Student: What surface does this antibody Fv cover on large subunit ribosomal protein L7A from Bacillales?

The target is: MSYEKVAQANQSIIIGAKQVIKSIKHGDALEVVVAENAERRITDKVLKAANDYDVPITFVESMKKLGEASGIDVGAAAVAINK

The starting design is: VH: EVQLVQSGAEVKKPGASVKVSCKASGYTFTDYYMHWVRQAPGQGLEWIGGIRPDTGFPYYRRKFQGRVTMTADTSTSTVYMELSSLRSEDTAVYYCARIPLGDLKSGSENRYWGQGTLVTVSS VL: DVQVTQSPSSLSASVGDRVTITCRSSQSLLFSGGRYALSWYLHKPGKAPQLLIYDASNRASGVPDRFSGSGSGTDFTLTISSLQPEDFATYYCLQNWGLPLTFGQGTKVEIK

Co-folded model of the target and the binder:
Amino acid sequence: MSYEKVAQANQSIIIGAKQVIKSIKHGDALEVVVAENAERRITDKVLKAANDYDVPITFVESMKKLGEASGIDVGAAAVAINK
Amino acid sequence: EVQLVQSGAEVKKPGASVKVSCKASGYTFTDYYMHWVRQAPGQGLEWIGGIRPDTGFPYYRRKFQGRVTMTADTSTSTVYMELSSLRSEDTAVYYCARIPLGDLKSGSENRYWGQGTLVTVSS
Amino acid sequence: DVQVTQSPSSLSASVGDRVTITCRSSQSLLFSGGRYALSWYLHKPGKAPQLLIYDASNRASGVPDRFSGSGSGTDFTLTISSLQPEDFATYYCLQNWGLPLTFGQGTKVEIK
Repeated sequence: MSYEKVAQANQSIIIGAKQVIKSIKHGDALEVVVAENAERRITDKVLKAANDYDVPITFVESMKKLGEASGIDVGAAAVAINK
Repeated sequence: EVQLVQSGAEVKKPGASVKVSCKASGYTFTDYYMHWVRQAPGQGLEWIGGIRPDTGFPYYRRKFQGRVTMTADTSTSTVYMELSSLRSEDTAVYYCARIPLGDLKSGSENRYWGQGTLVTVSS
Repeated sequence: DVQVTQSPSSLSASVGDRVTITCRSSQSLLFSGGRYALSWYLHKPGKAPQLLIYDASNRASGVPDRFSGSGSGTDFTLTISSLQPEDFATYYCLQNWGLPLTFGQGTKVEIK
């Protein structure tokens, strides 16, 4: 679901930790997916924003698979699914 | 053998704070998230929050934000939960636990619970 | 937040009975690989909760085969095929799809 939900969301996704945090703070994010093998310093910032703004968080194993689900050629540390 | 050993029972007055410890052994402390769950008398299980032990970063249920602090000490493999501004409804047994979460580690590996710590808040 | 609701709140049964408990989620718990992020716990007073089932249908290590889990999407079931004296307890479902984690309100299984 988490990889598949991202793949099916098309135009509604935001990719990358900075952009995800921005989307959370603006109230646009419905939920956030975080890759566990990403650098913890980066993903901790996403976790803090999501917790502060009461946005649900799901964890997946692999940056590479999350990037692929998002339709990009590189890994993704975090993805938001917007409203 | 995996063990989670909690500190002993506490009796507190309203308005005080309590700090419960949970010492882990038998596994790599930083590989698994640690969660805190409580059960008040006559109530169900209630998740309070969890912590990434490698970075010490916590995630709290909204109900407890502002009153709960979770910390981890990797040198002693110990997690702490502090709950402040105690009220009588905070009387409960508090558990530390490894709980399944998303795609992280096999669910069967996240089955270990501490023995529980009774916290009693009375005037 | 994802909510889960159990039914029934309590039941009375005899040793040897087949017991069924249901859990309904406010959203799909479908996760990667066709797995569902729903766990079942057994809890007795004075004891720590015990994980019975993870990923909706997988028995945890050491759990007897009389316990089984099934379901998909938003609707899940714990079945005890032949109730034993040690199975009188309160059972909880837990959604572990994401944070915050949420437990069902519990189902107390009492001796008839």

Tutor: It covers a helix, a neighbouring strand and nearby loops. Every structure and binding outcome here is computed rather than measured. Numbering runs sequentially along each chain, and residues without a chain label belong to the target. Each round builds on the reference, the best design so far.

Student: Light-chain Leu99 makes a backbone-to-backbone hydrogen bond with Ile57. Is lysine in its place a downgrade?

Tutor: Yes, a large predicted downgrade. No reliable binding pose emerges, perhaps because a charge sits poorly beside hydrophobic Ile57.

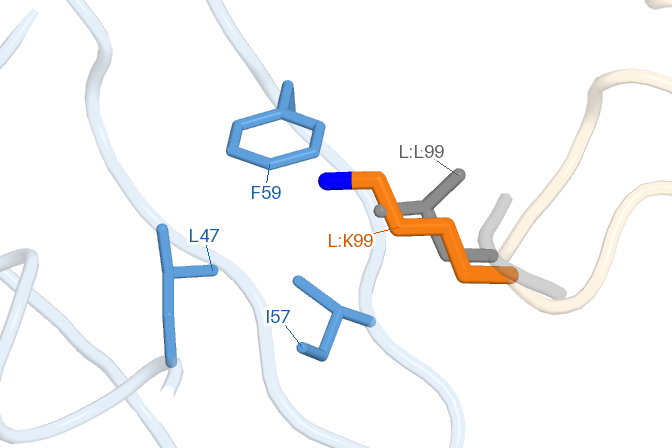
Lysine (orange) in place of light-chain Leu99 (gray), overlaid on the earlier pose, with target Leu47, Ile57 and Phe59 (blue). Only one of the repeated predictions is pictured each time, with dashes for its possible hydrogen bonds; the text counts only contacts that most of the models share.

Student: Light-chain Phe31 rests against Thr58, light-chain Ser32 against Tyr3, and light-chain Trp97 grazes Met1, Lys5, Glu31 and Thr58. Do tryptophan, threonine and tyrosine in their respective places make the binder stick better?

Tutor: No, predicted binding stays roughly level. The tryptophan meets Phe59, the threonine keeps Tyr3, and the tyrosine touches Thr58 and hydrogen-bonds to Ser2. Heavy-chain Arg52 loses its salt bridge to Glu36, possibly offsetting any gain.

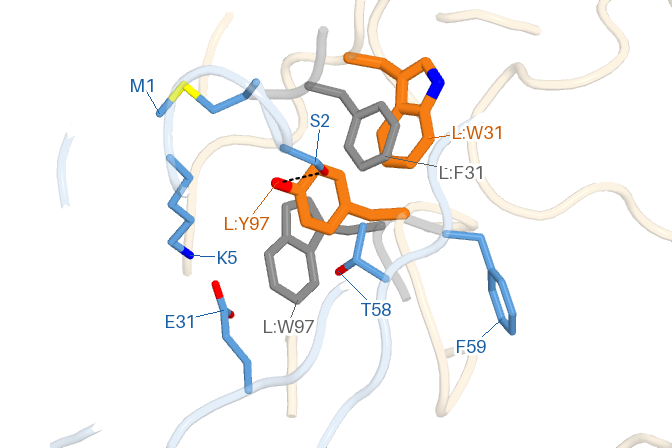
Tyrosine and tryptophan in place of light-chain Trp97 and Phe31, with target Ser2, Thr58 and Phe59.

Student: Light-chain Gly98 only brushes Ile57 and Thr58. Does binding get worse or better with threonine in its place?

Tutor: Better, the prediction says, and this becomes the reference. Threonine hydrogen-bonds to Thr58 and the Ile57 backbone, so a small polar side chain seems to suit this strand.

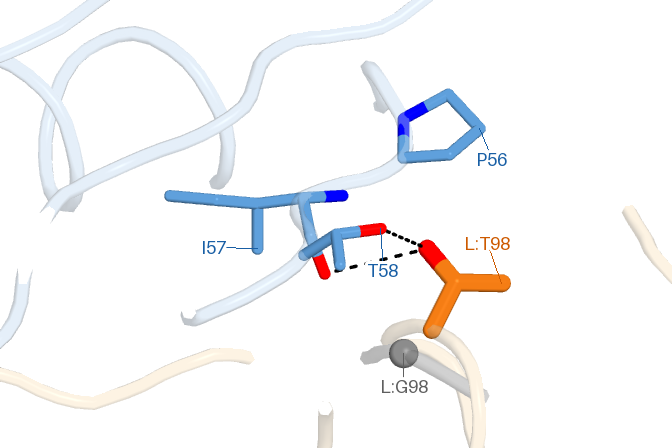
Threonine in place of light-chain Gly98, with target Pro56, Ile57 and Thr58.

Student: Heavy-chain Gly102 grazes Phe59. Would methionine in its place improve, impair or maintain binding?

Tutor: It is expected to impair it. Methionine does lie against Phe59, but the loop may need glycine's small size or flexibility.

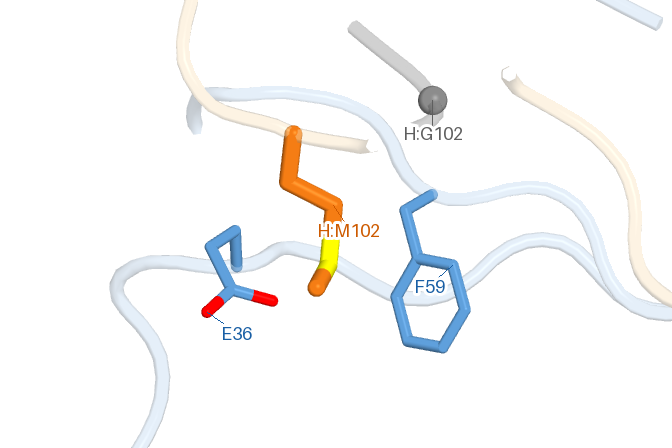
Methionine in place of heavy-chain Gly102, the old binder overlaid on the new pose, with target Glu36 and Phe59.

Student: Light-chain Trp97 now contacts Met1 and Ser2. Is leucine in its place predicted to strengthen or weaken binding?

Tutor: Neither, so the reference stands. Leucine settles against Thr58 instead, apparently an even trade.

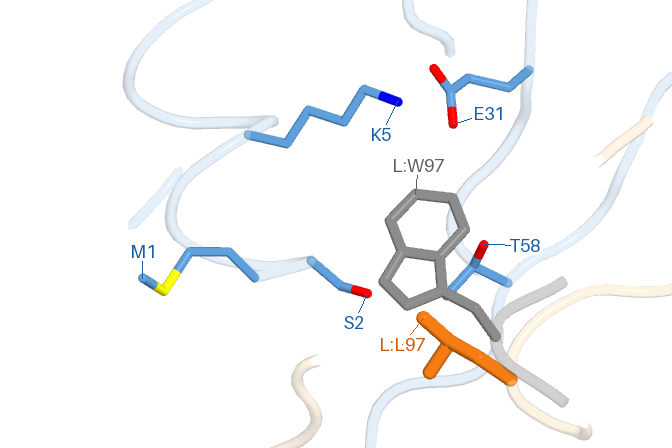
Leucine in place of light-chain Trp97, with target Met1, Ser2 and Thr58.

Student: Heavy-chain Gly102 brushes Phe59, heavy-chain Asp103 pairs backbones with Phe59 and contacts Val60, and light-chain Ser32 grazes Tyr3. Should proline, tryptophan and alanine, respectively, count as a downgrade?

Tutor: Yes, a severe predicted one, with no dependable pose. Proline might distort the backbone pairing, but the three replacements cannot be separated.

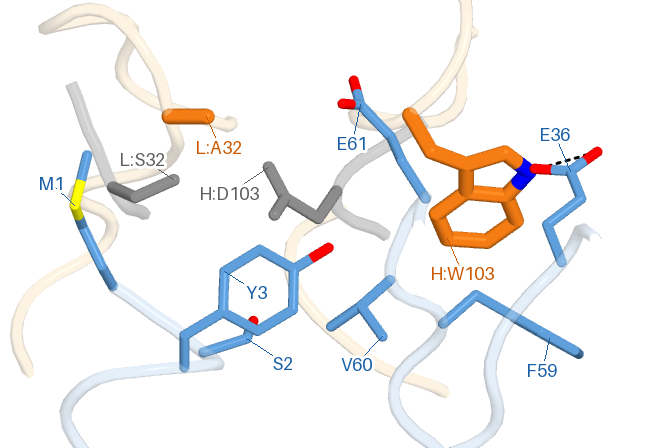
Tryptophan in place of heavy-chain Asp103 and alanine in place of light-chain Ser32, with target Tyr3, Phe59 and Val60.

Student: Heavy-chain Tyr33 lies against Glu36 and Phe59, hydrogen-bonding to the former. Does threonine in its place tighten binding?

Tutor: No, predicted binding is far worse and the pose uncertain. Threonine is probably too short to cover Phe59 as a ring can.

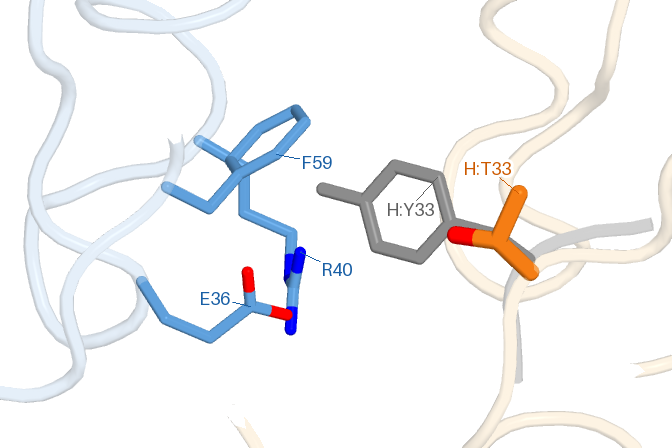
Threonine in place of heavy-chain Tyr33, with target Glu36, Arg40 and Phe59.

Student: And with tryptophan in place of heavy-chain Tyr33, beside those same partners, is binding worse or better?

Tutor: Neither, as modelled, so tyrosine stays. Tryptophan covers Leu47 and Phe59 without bonding to Glu36, suggesting that the ring matters more than that bond.

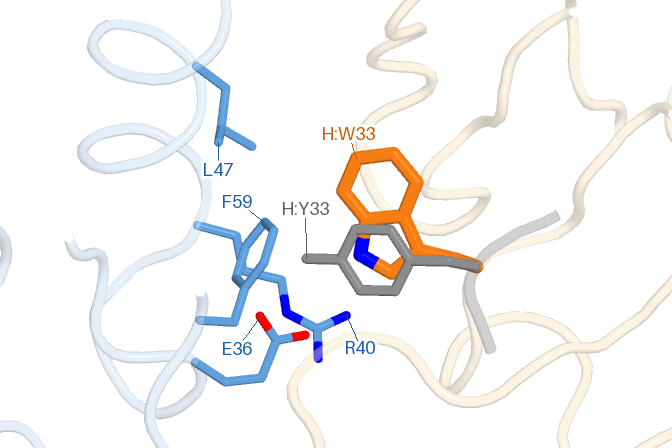
Tryptophan in place of heavy-chain Tyr33, with target Glu36, Leu47 and Phe59.

Student: Light-chain Phe31 now rests on Ser2. What is your estimate for isoleucine in its place?

Tutor: It improves predicted binding and joins the reference. Isoleucine hardly reaches Ser2, so its own contacts don't explain this. The benefit may be indirect: light-chain Trp97 gains a backbone hydrogen bond to Thr58 and heavy-chain Leu104 reaches Val60, although light-chain Thr98 loses its bond to Thr58.

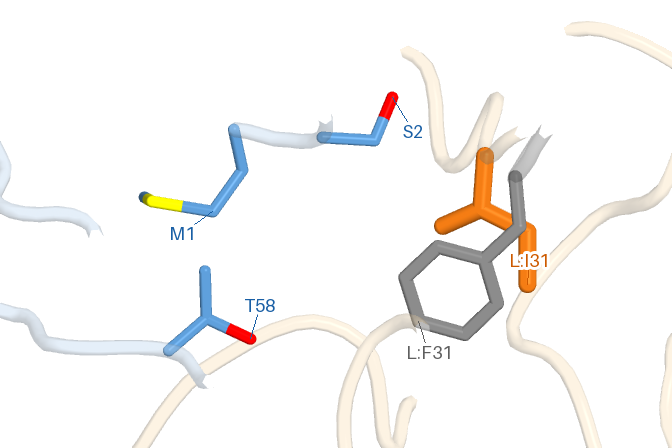
Isoleucine in place of light-chain Phe31, with target Met1, Ser2 and Thr58.

Student: Heavy-chain Tyr33 contacts Phe59, heavy-chain Arg52 forms a salt bridge with Glu36 near Arg40, and light-chain Gln27 skims Lys5. Do glycine, leucine and tyrosine, respectively, strengthen or weaken binding?

Tutor: They are predicted to weaken it greatly, leaving no trustworthy pose. Losing both ring and salt bridge is a plausible cause, though no replacement is isolated.

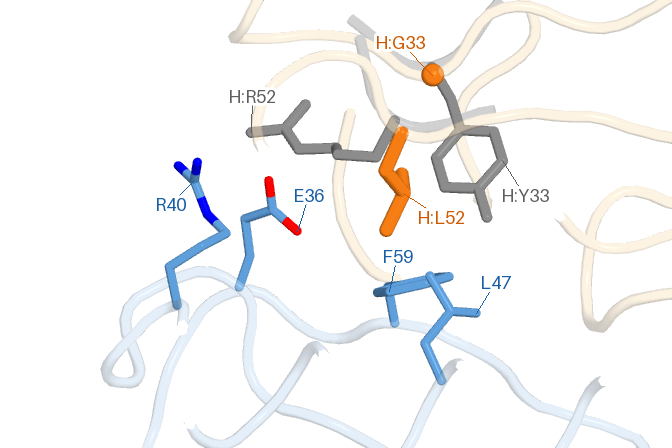
Leucine and glycine in place of heavy-chain Arg52 and Tyr33, overlaid on the earlier pose, with target Glu36, Arg40 and Phe59.

Student: In this reference, where heavy-chain Tyr33 leans on Phe59, is tryptophan in its place a downgrade?

Tutor: Yes, this time a downgrade is predicted. Tryptophan again covers Leu47 and Phe59, while contacts with Met1, Ala50 and Asn51 drop away elsewhere. Whether the larger ring fits seems to depend on the surrounding design.

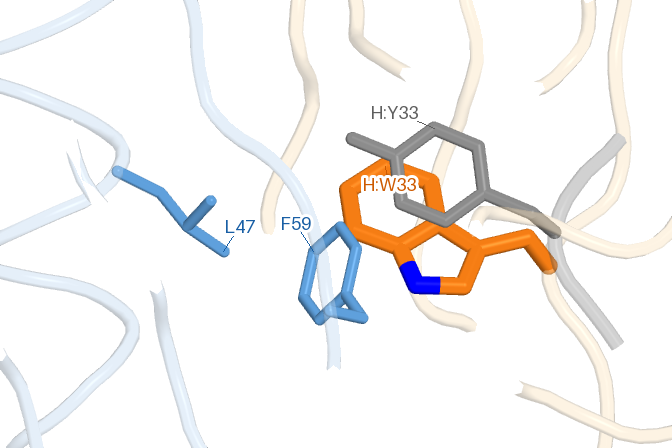
Tryptophan in place of heavy-chain Tyr33, with target Leu47 and Phe59.

Student: Heavy-chain Tyr59 nestles among Leu47, Ala50, Asn51, Val55 and Ile57, hydrogen-bonding to the Val55 backbone. Heavy-chain Leu101 contacts Phe59, and heavy-chain Gly102 grazes Thr58 and Phe59. Do histidine, tryptophan and glutamine, respectively, help the binder stick?

Tutor: No, computed binding is far worse, without a reliable pose. Histidine may underfill the tyrosine's site, or the larger loop residues may crowd Phe59; the cause remains unresolved.

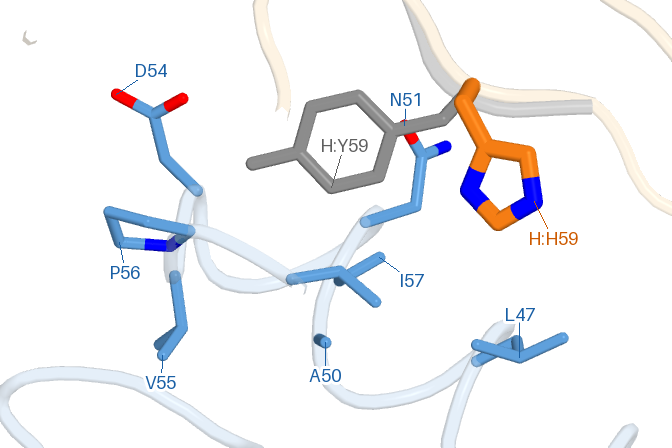
Histidine in place of heavy-chain Tyr59, with target Leu47, Ala50, Asn51, Val55 and Ile57.

Student: Heavy-chain Arg52 pairs with Glu36 but sits near positively charged Arg40. Is binding worse or better with asparagine in its place?

Tutor: Far worse, by prediction. Asparagine scarcely reaches Glu36, and heavy-chain Asp103 loses its hold on Phe59 and Val60. Arginine's reach and salt bridge appear to outweigh any repulsion.

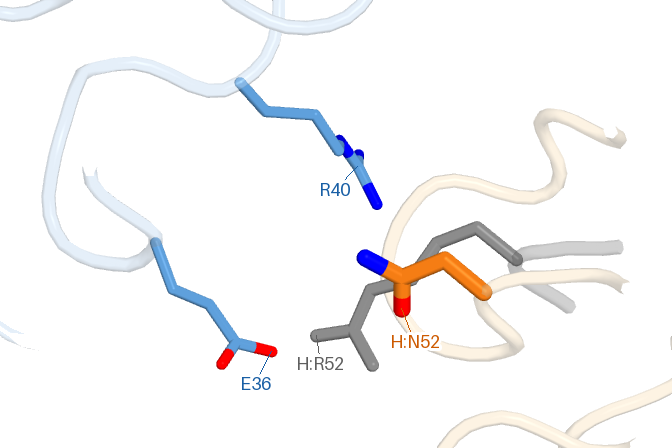
Asparagine in place of heavy-chain Arg52, with target Glu36 and Arg40.

Student: Heavy-chain Lys105 lies against Glu61 and hydrogen-bonds to it through its own backbone. Does serine in its place improve, impair or maintain binding?

Tutor: It impairs modelled binding. Serine keeps no consistent target contact, probably because it lacks the length and positive charge that suit Glu61.

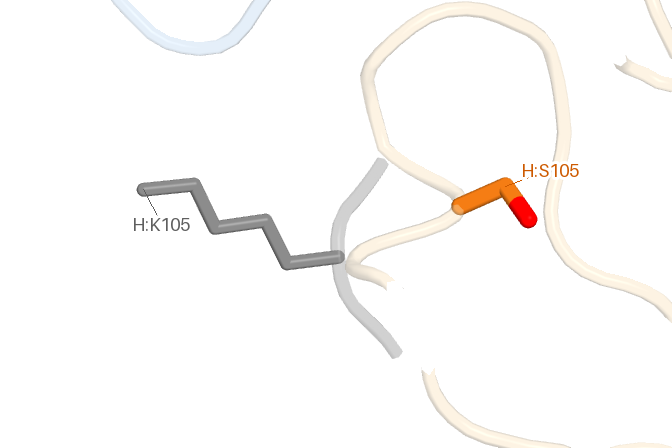
Serine in place of heavy-chain Lys105, the old binder overlaid on the new pose, with no target residue near enough to draw.

Student: Heavy-chain Asp54 forms a salt bridge with Arg40. Does glutamate in its place strengthen or weaken binding?

Tutor: It is predicted to weaken it sharply. The bridge survives, but backbone hydrogen bonds from heavy-chain Asp103 to Phe59 and light-chain Trp97 to Thr58 disappear. The extra length may nudge the binder out of position.

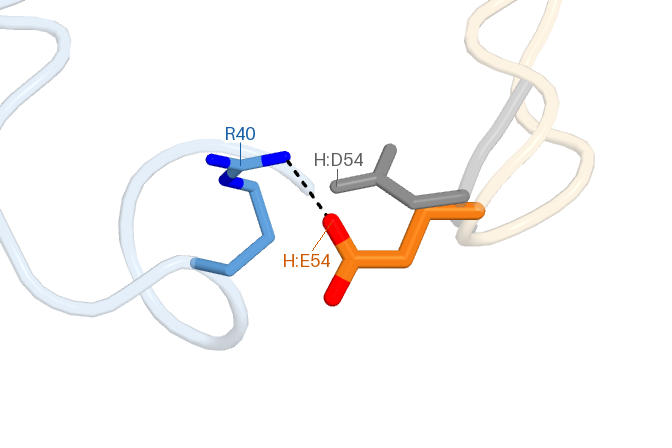
Glutamate in place of heavy-chain Asp54, with target Arg40.

Student: Heavy-chain Phe57 covers Asp44, Leu47 and Lys48, and heavy-chain Leu101 contacts Phe59. Light-chain Trp97 touches Met1 and Lys5, its backbone bonding to Thr58. Are valine, phenylalanine and leucine, respectively, a downgrade?

Tutor: No, a predicted upgrade, and the new reference. Valine keeps the same helix contacts, phenylalanine meets Phe59, and leucine rests on Thr58. Light-chain Thr98 reaches Pro56 and trades its Ile57 bond for one to Thr58. Aromatic packing on Phe59 may help, but the credit belongs to the set.

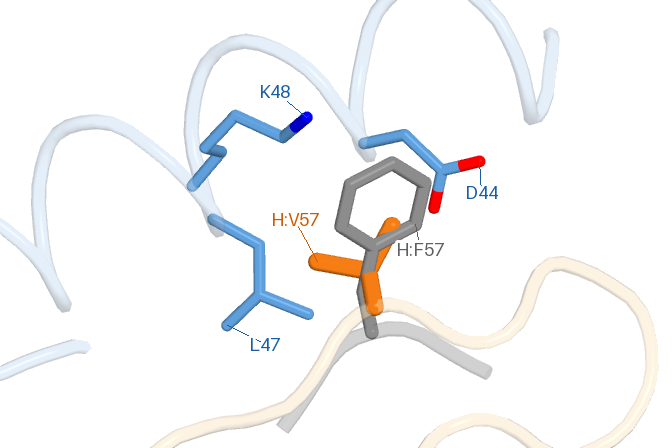
Valine in place of heavy-chain Phe57, with target Asp44, Leu47 and Lys48.

Student: Which design is best overall?

Tutor: This one, predicted to bind far better than the start. It carries light-chain Ile31, Leu97 and Thr98, plus heavy-chain Val57 and Phe101.

Its sequence is: VH: EVQLVQSGAEVKKPGASVKVSCKASGYTFTDYYMHWVRQAPGQGLEWIGGIRPDTGVPYYRRKFQGRVTMTADTSTSTVYMELSSLRSEDTAVYYCARIPFGDLKSGSENRYWGQGTLVTVSS VL: DVQVTQSPSSLSASVGDRVTITCRSSQSLLISGGRYALSWYLHKPGKAPQLLIYDASNRASGVPDRFSGSGSGTDFTLTISSLQPEDFATYYCLQNLTLPLTFGQGTKVEIK

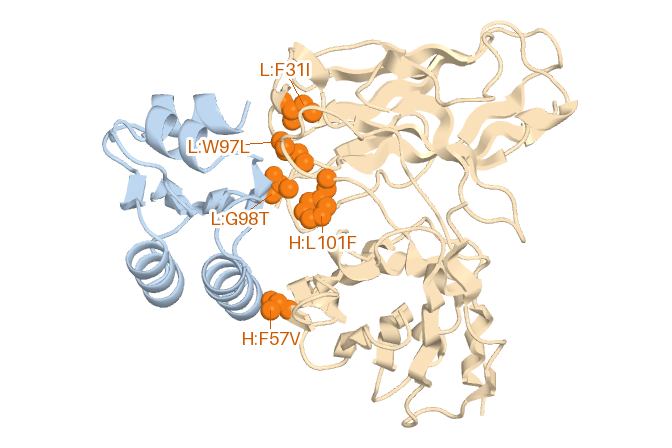
The whole final complex, target pale blue and binder pale orange, with side chains that differ from the start as orange spheres.

Student: So what does this target want from a binder?

Tutor: The predictions favor closely fitted charges: heavy-chain Arg52 for Glu36 and Asp44, short heavy-chain Asp54 for Arg40, and heavy-chain Lys105 beside Glu61. They favor aromatic rings at heavy-chain positions 33 and 59, and a hydrophobic side chain at heavy-chain 101, over Leu47, Ile57 and Phe59. The strand is held by backbone hydrogen bonds from heavy-chain Asp103 and light-chain Leu99, helped by small, polar light-chain Thr98. Branched hydrophobic residues suffice at heavy-chain 57 and light-chain 31 and 97.

They disfavor lysine at light-chain 99 and, in the heavy chain, shorter side chains at 33, 52 or 105, a longer acid at 54, and added bulk at 102.